The starting design was an antibody Fv, a heavy and a light variable domain, modelled against a DUF1292 domain-containing protein from Eubacteriales. These results all come from computational structure prediction, and neither the structures nor the outcomes have been tested experimentally.

Target sequence: MDGGIVMEHNPLMSFNDGLEITYSDLKHNNGEDYIILYFEKPNGKESGFNSAKLKYPGNTFSEVNGFNESEMEELMKHAAKTAPLALEFSKEDSVAEV

Starting design: VH: QVQLKESGPGLVAPSQSLSITCTVSGFSLTRRIVNWVRQPPGKGLEWLGMILSSGITYYNSALKSRLSISKDNSKSQVFLKMNSLHTDDTARYYCARNKKKNIGYWGQGTTLTVSS VL: DIQMTQSPASLSASVGETVTITCRASGNAKNGVAWYQQKQGKSPQLLVYYASNLADGVPSRFSGSGSGTQYSLKINSLQPEDFGSYYCQHAAVIQYTFGGGTKLEIK

Co-folded model of the target and the binder:
């Protein structure tokens, strides 16, 4: 069992407003390397969170919960700054050290 | 074997600019992250920034306005430029390669003195 | 940016003693904490990554621990070659941040 339903959430960046960005291990599909960025932010309600996923490269959002269009634009700005690092880090984790 | 070696001017006047070159061997800059770190005399380590294998850069937010990191993959060289030098920039400057997302291979460092 | 507050700033201990150096993060560092050793006149070397994993070739008398905002480096049975400075670092994130350092002197 390779943990097919368990997503790894590697730390990447935390913001003062409570937004958290994490990323998946490196993934492979049809010769393409990619990662998933995870966005989570408290929504001001008891234990409630807004959330979204972004596939990088390609910048495709999915599983968007609670974020409005203006907030999604801000998430894309954060992704532009952080996703290249997350992809590089995921590749470092998968490469033999030398 | 992985090696990094810094080369810089040694002594620079205040308000001028610093350029330090890191020459690497034993790995390709197209596949590894390189960091810059400095250490003022008798003081601690300060991370300055890094350049990804892709060429994308990230900087210490407190110093970002004065820093530029670039590289030449074909020459195996990484460059640090810092503008508007102060005496507080006097330090030993290291380039260092990541190992599993941490800084694992360090150059010997080169000393910069900023003095009139 | 997460700031790392390291303590103590300096420490003297005898060979054979056990010491602990601590690092407090200003926010949850999520185990993204590394520890480095720097011997006098030398470059730093990685000891511990991701809070508790020993880097290759590091003696087992070193151990890292912690979670959240509190992290520690423990050195059991100090040896003469262990003196020098030790730094924690918030690592594997977009802003790497070092702690202020701990100078360990062997009596």
């Amino acid at each position: 069992m390779d943990g097919g339903i368990v997503m790894e959430h590697n730390p990447l960046m935390s913001f003062n407003d409570g937004l958290e960005i994490t990323y998946s291990d490196l993934k492979h599909n049809n010769g393409e390397d990619y990662i998933i960025l995870y966005f989570e932010k408290p929504n001001g309600k008891e234990s409630g969170f807004n959330s979204a996923k972004l596939k990088y490269p390609g910048n495709t959002f999915s599983e968007v919960n609670g974020f409005n269009e203006s907030e999604m634009e801000e998430l894309m700005k954060h992704a532009a700054k952080t996703a290249p690092l997350a992809l590089e880090f995921s590749k470092e984790d998968s490469v033999a050290e030398v | 074997q992985v090696q990094l070696k810094e080369s810089g001017p040694g002594l620079v006047a205040p308000s001028q600019s610093l350029s330090i070159t890191c020459t690497v061997s034993g790995f390709s800059l197209t596949r590894r992250i390189v960091n810059w770190v400095r250490q003022p005399p008798g003081k601690g380590l300060e991370w300055l920034g890094m350049i990804l294998s892709s060429g994308i850069t990230y900087y210490n937010s407190a110093l970002k306005s004065r820093l530029s990191i670039s590289k030449d993959n074909s020459k195996s060289q990484v460059f640090l430029k810092m503008n508007s030098l102060h005496t507080d920039d006097t330090a030993r400057y290291y380039c260092a390669r990541n190992k599993k997302k941490n800084i694992g291979y360090w150059g010997q460092g080169t000393t910069l003195t900023v003095s009139s | 940016d997460i700031q790392m507050t390291q303590s103590p700033a300096s420490l003297s201990a005898s060979v054979g003693e056990t010491v602990t150096i601590t690092c407090r993060a200003s926010g949850n560092a999520k185990n993204g904490v590394a520890w480095y050793q720097q011997k006098q006149g030398k470059s730093p070397q990685l000891l511990v990554y991701y809070a508790s994993n020993l880097a290759d070739g590091v003696p087992s008398r070193f151990s890292g621990s912690g979670s959240g905002t509190q992290y520690s480096l423990k050195i059991n049975s100090l040896q003469p070659e262990d003196f020098g400075s030790y730094y924690c670092q918030h690592a594997a994130v977009i802003q790497y941040t070092f702690g202020g350092g701990t100078k360990l002197e062997i009596k």

Residues are numbered sequentially along each chain, without an antibody numbering scheme. Binder residues are marked heavy or light, and unmarked residues belong to the target.

The heavy chain lay along a target helix running from K81 to D93. Heavy I33 in CDR-H1 and heavy M50, L52, I56 and Y58 in CDR-H2 covered its nonpolar P84, L85 and F89 and the neighbouring E88. Basic residues in CDR-H3 met the acidic D93 and, in the loop beyond, E97. Light K30 reached the target's strands at P11 and E20, while light I94 spanned strand and helix, touching M13 and L85. Each round edited the best design so far, called the parent sequence.

In round 1, heavy R97I/K100L yielded a binder predicted to grip the target less firmly than the parent sequence. In CDR-H3, heavy R97 had formed a salt bridge with E97, and heavy K100 had hydrogen bonded to the backbone of E92, D93 and V95. The isoleucine made no lasting contact, and the leucine only brushed E92. Nonpolar side chains cannot supply such bonds, which probably explains the loss, although the two edits were not tested separately.

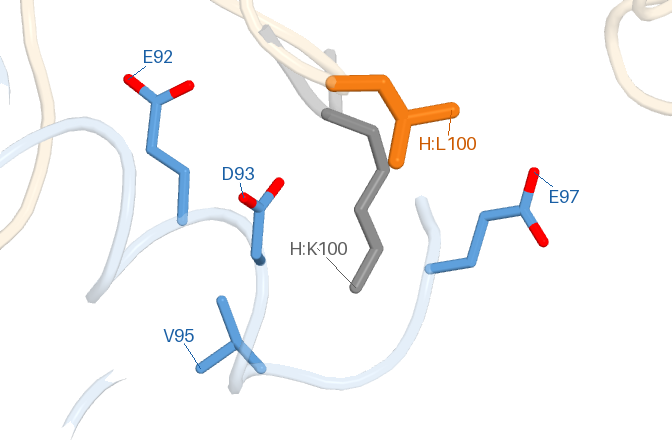
Heavy K100L beside target E92, D93, V95 and E97, with the old side chain gray, the new one orange and the target's residues blue. In every panel, a dashed line is a polar contact in that particular model; the text counts only contacts that most of the models share.

In round 2, heavy R31Y/I33V left predicted binding about on par with the parent sequence, which was kept. Heavy position 31 in CDR-H1 only skimmed E88 with either side chain. The smaller heavy V33 still touched E88 but lost F89, and heavy K100 gave up its bonds to D93 and V95. Those contacts seemed to be dispensable here.

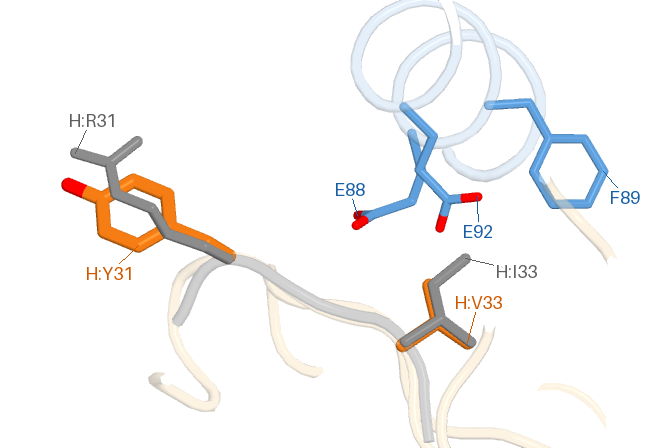
Heavy I33V and R31Y near target E88, F89 and E92.

In round 3, heavy L52D/Y105V was predicted to be strongly unfavorable to binding. Heavy L52 had rested against P84, L85 and E88. The aspartate lost P84 and put a negative charge beside E88, and the binder moved, breaking the hydrogen bonds from heavy Y58 to the helix backbone. Heavy Y105 in CDR-H3 had hardly reached E97 before the valine lost touch, so repulsion and poorer packing at heavy position 52 were the likelier cause.

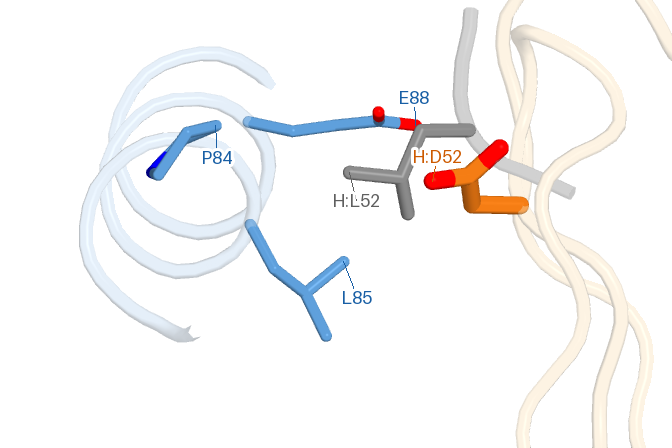
Heavy L52D beside target P84, L85 and E88.

Round 4 tried heavy I33L/L52P/Y58L, and the modelled grip was weaker than that of the parent sequence. Heavy L33 traded E88 for E92, heavy P52 kept only glancing contact with the helix, and heavy L58 stayed on L85 but had no hydroxyl for the backbone of K81 and L85. The binder settled in a different position, with heavy M50 and I56 leaving L85 and P84. New bonds from heavy R32 apparently did not make up for the disturbed CDR-H2 surface.

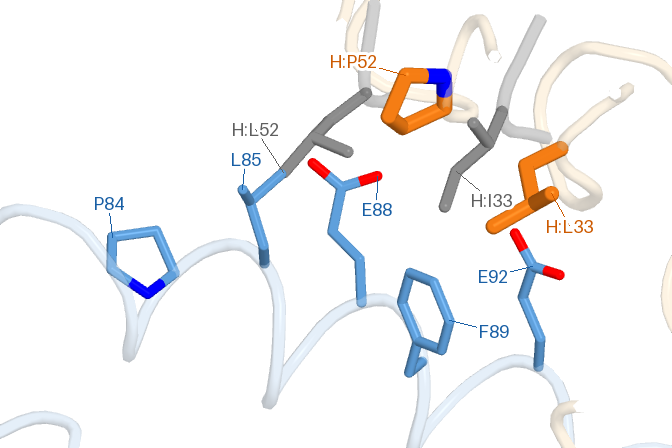
Heavy I33L and L52P along target P84, L85, E88, F89 and E92.

In round 5, heavy S54P/K101I made the binder far inferior to the parent sequence in predicted binding. Heavy K101 had formed a salt bridge with D93 and hydrogen bonds with Y23 and E92, whereas the isoleucine kept only the contact with F89. Heavy position 54 remained at the edge of E88, and the binder shifted. Losing the positive charge was a plausible cause, though proline may also have constrained CDR-H2.

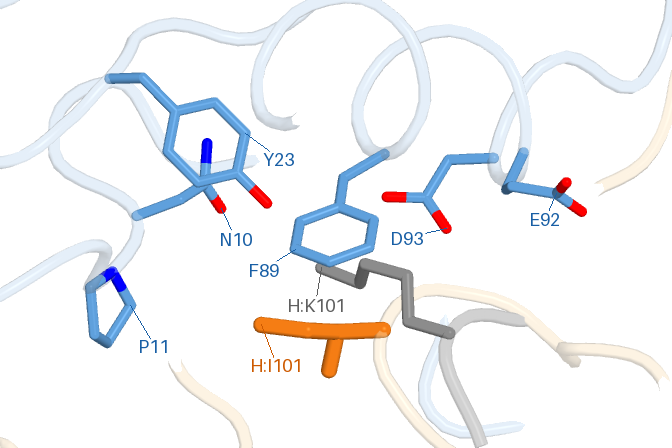
Heavy K101I among target Y23, F89, E92 and D93.

In round 6, heavy I33H/Y58W appeared unfavorable to binding in the model. Heavy H33 added E92 to the old contacts with E88 and F89. Heavy W58 still covered L85 but lost the tyrosine's hydrogen bonds to the backbone. As in round 4, the binder moved and heavy L52 and I56 came off P84, suggesting that the original side chains helped seat it on the helix.

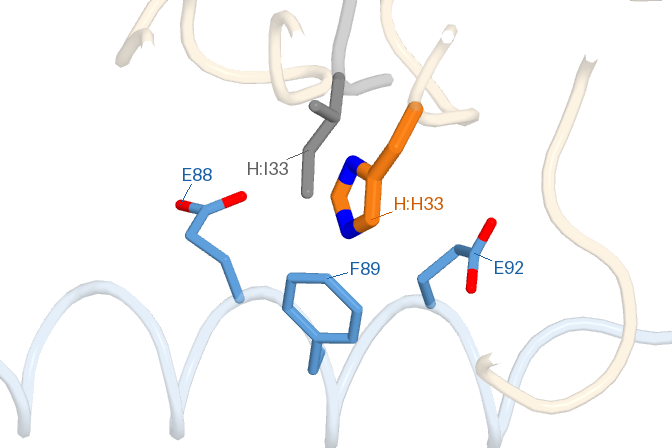
Heavy I33H beside target E88, F89 and E92.

In round 7, heavy S53A/S54V gave a binder expected to hold the target more firmly, and it became the parent sequence. Heavy A53 lost the serine's side-chain hydrogen bond to E88 but kept the one from its backbone. Heavy V54 added a backbone bond where the serine had only grazed E88. The pair may have favored a CDR-H2 shape that presents its backbone amides to the glutamate, making the hydroxyl unnecessary.

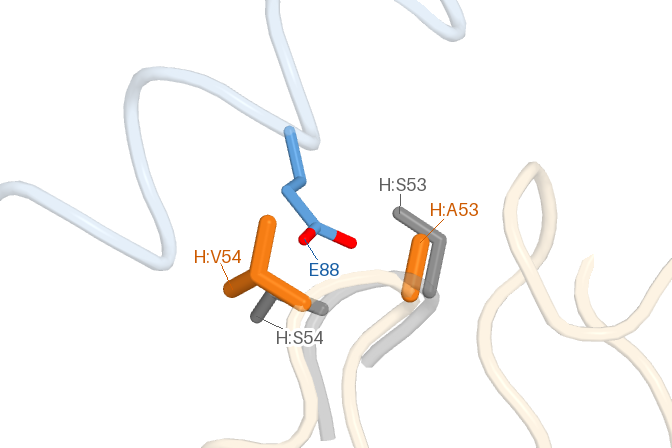
Heavy S53A and S54V beside target E88.

In round 8, heavy K99L with light I94F lowered predicted binding below that of the new parent sequence. Heavy position 99 in CDR-H3 was peripheral before and after. In CDR-L3, light I94 had touched M13, K81 and L85, but the phenylalanine missed L85, and light Y96 came away from F89. A flat ring may have fitted between strand and helix less well than a branched side chain.

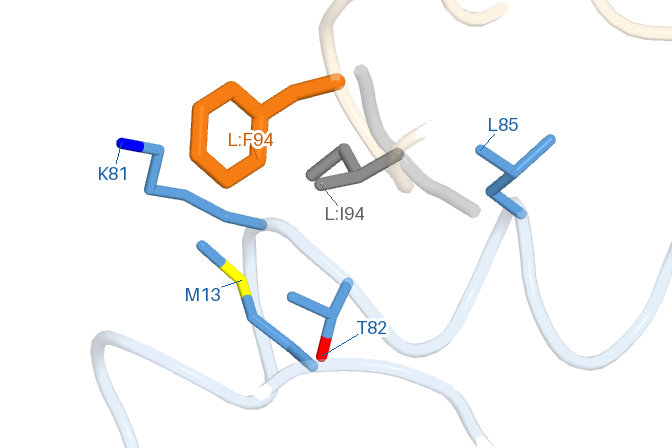
Light I94F among target M13, K81, T82 and L85.

In round 9, light K30I/G32L/V93N was computed to favor binding, and all three edits were carried forward. In CDR-L1, light I30 gave up the lysine's salt bridge with E20 but lay along P11, L12, M13 and S14, while light L32 reached P11 and L12, where glycine had made no stable contact. In CDR-L3, light N93 replaced the valine's faint contacts with packing against M13, a hydrogen bond between its own backbone and that of L12, and another to the backbone of S14. Covering this largely nonpolar strand and bonding to its backbone seemed to outweigh the lost charge pair, though no single edit could be credited.

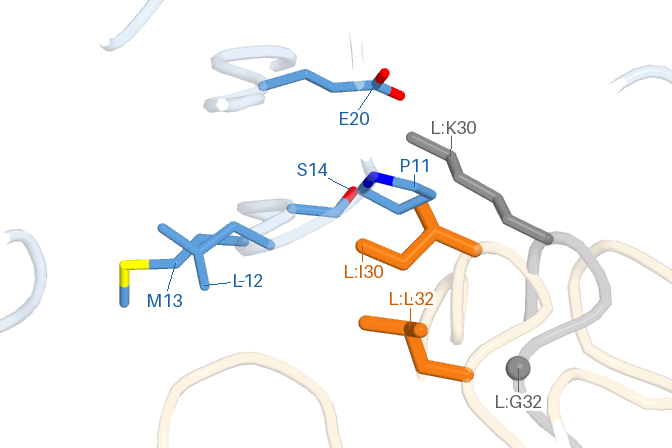
Light K30I and G32L near target P11, L12, M13, S14 and E20.

In round 10, heavy L52H with light Y50L produced a far weaker predicted grip than the parent sequence. Heavy L52 had covered P84, L85 and E88, and light Y50 in CDR-L2 had lain against P11. The variant could not be placed reliably on the target, so its contacts offered no explanation. As in rounds 3 and 4, however, replacing heavy L52 went with a poorer result.

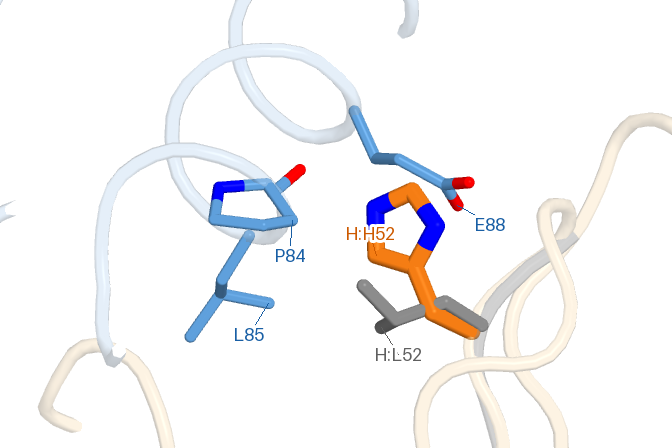
Heavy L52H, laid onto the earlier design's pose, beside target P84, L85 and E88.

In round 11, heavy N98H with light Y50W was roughly level with the parent sequence in predicted binding and was not kept. In CDR-H3, heavy H98 only skirted F89 and E92, as the asparagine had. Light W50 lost the tyrosine's contact with P11 at no evident cost, hinting that this contact mattered little.

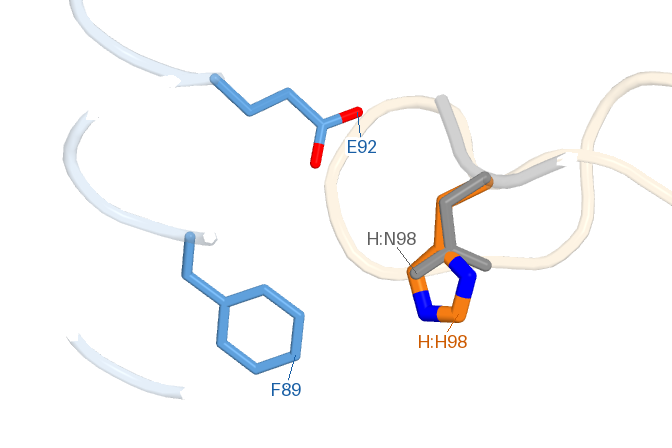
Heavy N98H near target F89 and E92.

In round 12, heavy I33L with light Y96F seemed inconsequential for modelled binding, so the parent sequence stayed. Heavy L33 kept F89 and gained packing and a backbone bond with E88. Light F96 in CDR-L3 settled against L85 and F89, where the tyrosine had only brushed F89. Meanwhile heavy M50 lost L85 and heavy V54 lost its bond to E88, so gains and losses may have cancelled.

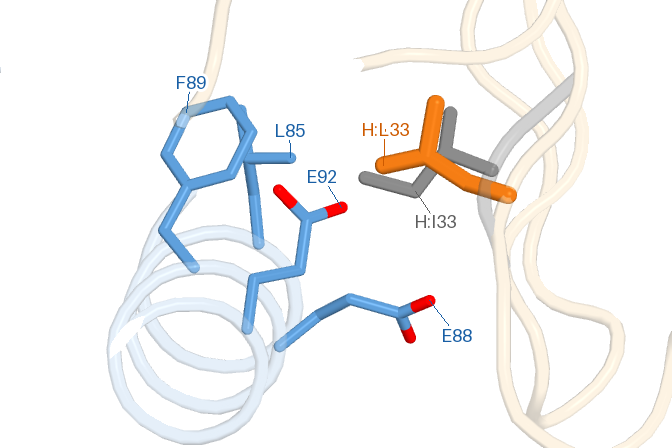
Heavy I33L beside target L85, E88, F89 and E92.

In round 13, light N28R/I94W yielded a binder predicted to grip less firmly than the parent sequence. Light R28 in CDR-L1 turned a marginal contact with E20 into a salt bridge. Light W94 kept M13, K81 and T82 but lost L85, and light L32 slipped off L12. The new salt bridge apparently could not offset the poorer nonpolar fit.

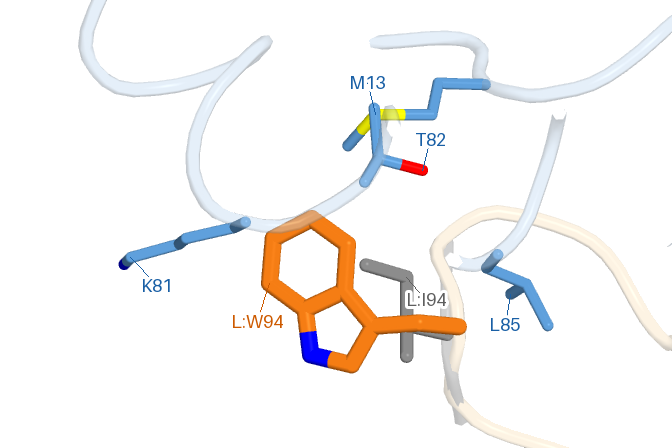
Light I94W among target M13, K81, T82 and L85.

In round 14, heavy R32Y with light I94F was also inferior to the parent sequence in predicted binding. In CDR-H1, heavy R32 had hydrogen bonded to the backbone of V98, whereas the tyrosine made no persistent contact. Light F94 again missed L85, and new CDR-H3 contacts with E97 and V98 did not rescue the design. Every aromatic tried at light position 94 lost L85 and came with a decline, which pointed to a preference for isoleucine, though each had a companion edit.

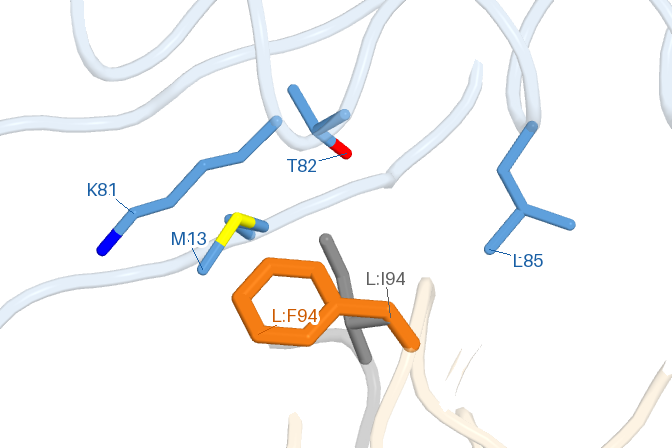
Light I94F beside target M13, K81, T82 and L85.

In round 15, heavy V54N/K101N was predicted to be unfavorable to binding. Heavy N54 lost the backbone bond to E88. Heavy N101 kept F89 but lost the bonds to Y23, E92 and D93, just as isoleucine had in round 5. A short polar side chain seemed no substitute for the reach and charge of lysine, though the CDR-H2 edit may have shared the blame.

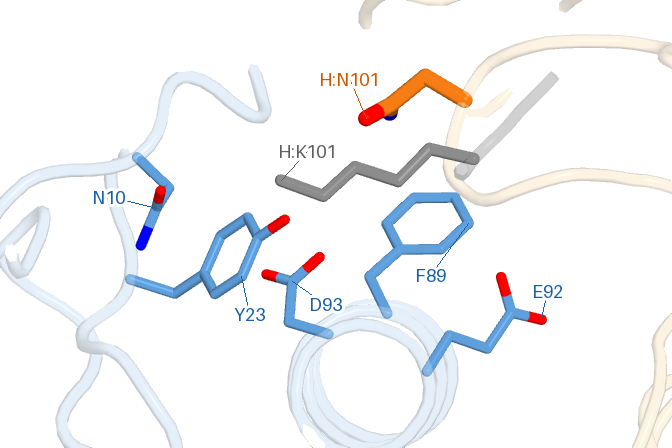
Heavy K101N among target Y23, F89, E92 and D93.

In round 16, heavy N98R with light Y49H strengthened the predicted grip, and the variant became the parent sequence. Where the asparagine had scarcely reached the helix, heavy R98 lay against F89 and formed salt bridges with E92 and D93. Heavy R32 and I33 also closed on E92, while heavy K101 let go of Y23 and F89. Light position 49, in the framework, had no stable target contact before or after, so the arginine was the likelier source of the gain. Its length and charge could explain why it did what histidine had not in round 11.

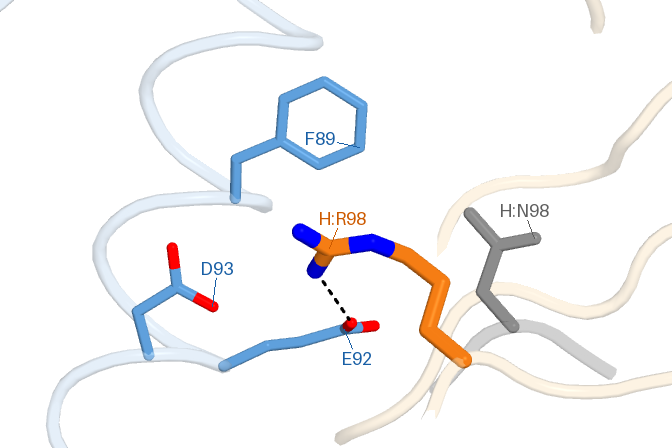
Heavy N98R beside target F89, E92 and D93.

In round 17, heavy R32G/V54I with light G27A fell far below the parent sequence in predicted binding. Heavy R32 had by then been resting against E92 and forming a salt bridge with E97, and glycine left only a slight touch on E92. Heavy K100 also lost its bond to E97, and heavy K101 its salt bridge with D93. Heavy I54 kept the backbone bond to E88, and light position 27 in CDR-L1 stayed on the fringe of N16, so removing the arginine probably did most of the harm.

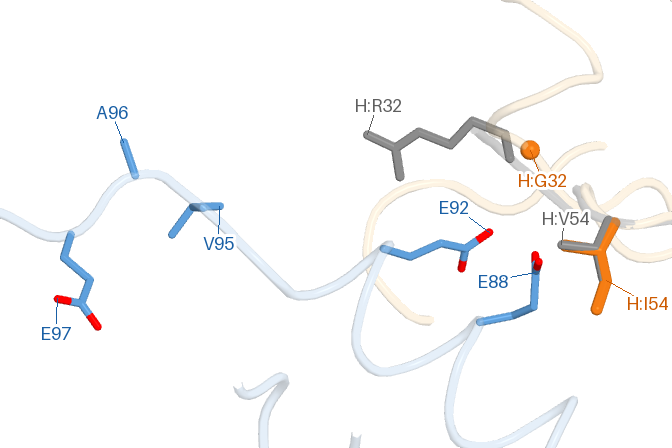
Heavy R32G and V54I near target E88, E92, V95, A96 and E97.

The best design overall came from round 16 and carried heavy S53A/S54V/N98R and light K30I/G32L/Y49H/V93N. It was predicted to bind far better than the starting design, with a confidently modelled interface.

Final design: VH: QVQLKESGPGLVAPSQSLSITCTVSGFSLTRRIVNWVRQPPGKGLEWLGMILAVGITYYNSALKSRLSISKDNSKSQVFLKMNSLHTDDTARYYCARRKKKNIGYWGQGTTLTVSS VL: DIQMTQSPASLSASVGETVTITCRASGNAINLVAWYQQKQGKSPQLLVHYASNLADGVPSRFSGSGSGTQYSLKINSLQPEDFGSYYCQHAANIQYTFGGGTKLEIK

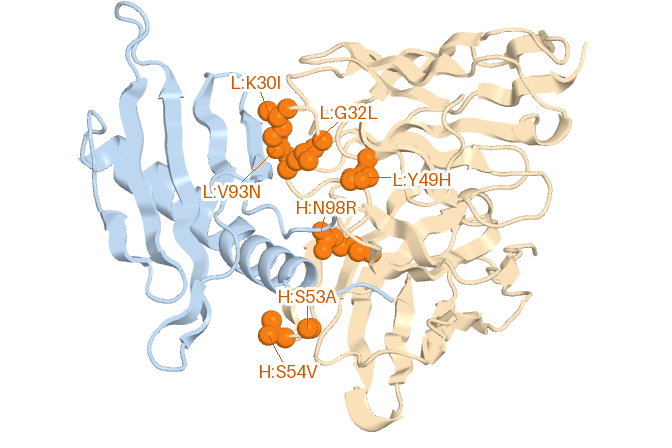
The whole final complex, with the target pale blue, the binder pale orange and the side chains that differ from the start shown as orange spheres.

Taken together, the predictions favored a binder that matched three parts of this target. On the helix around P84, L85 and F89, they favored a close nonpolar fit, with leucine at heavy 52, tyrosine at heavy 58 bonding to the helix backbone, and isoleucine at light 94 spanning M13 and L85. The backbone of heavy A53 and V54 served E88. At the acidic E92, D93 and E97, they favored long, positively charged side chains: arginine at heavy 32, 97 and 98, and lysine at heavy 100 and 101. Along the strand from P11 to S14, they favored aliphatic side chains at light 30 and 32 and a backbone-bonding asparagine at light 93, over a salt bridge to E20.

Since the edits came in groups, these preferences remain inferences. The changes to avoid, on these predictions, were a negative charge beside E88, replacement of heavy L52 or Y58, an aromatic ring at light 94, and removal of the positive charges that paired with the target's acidic patch.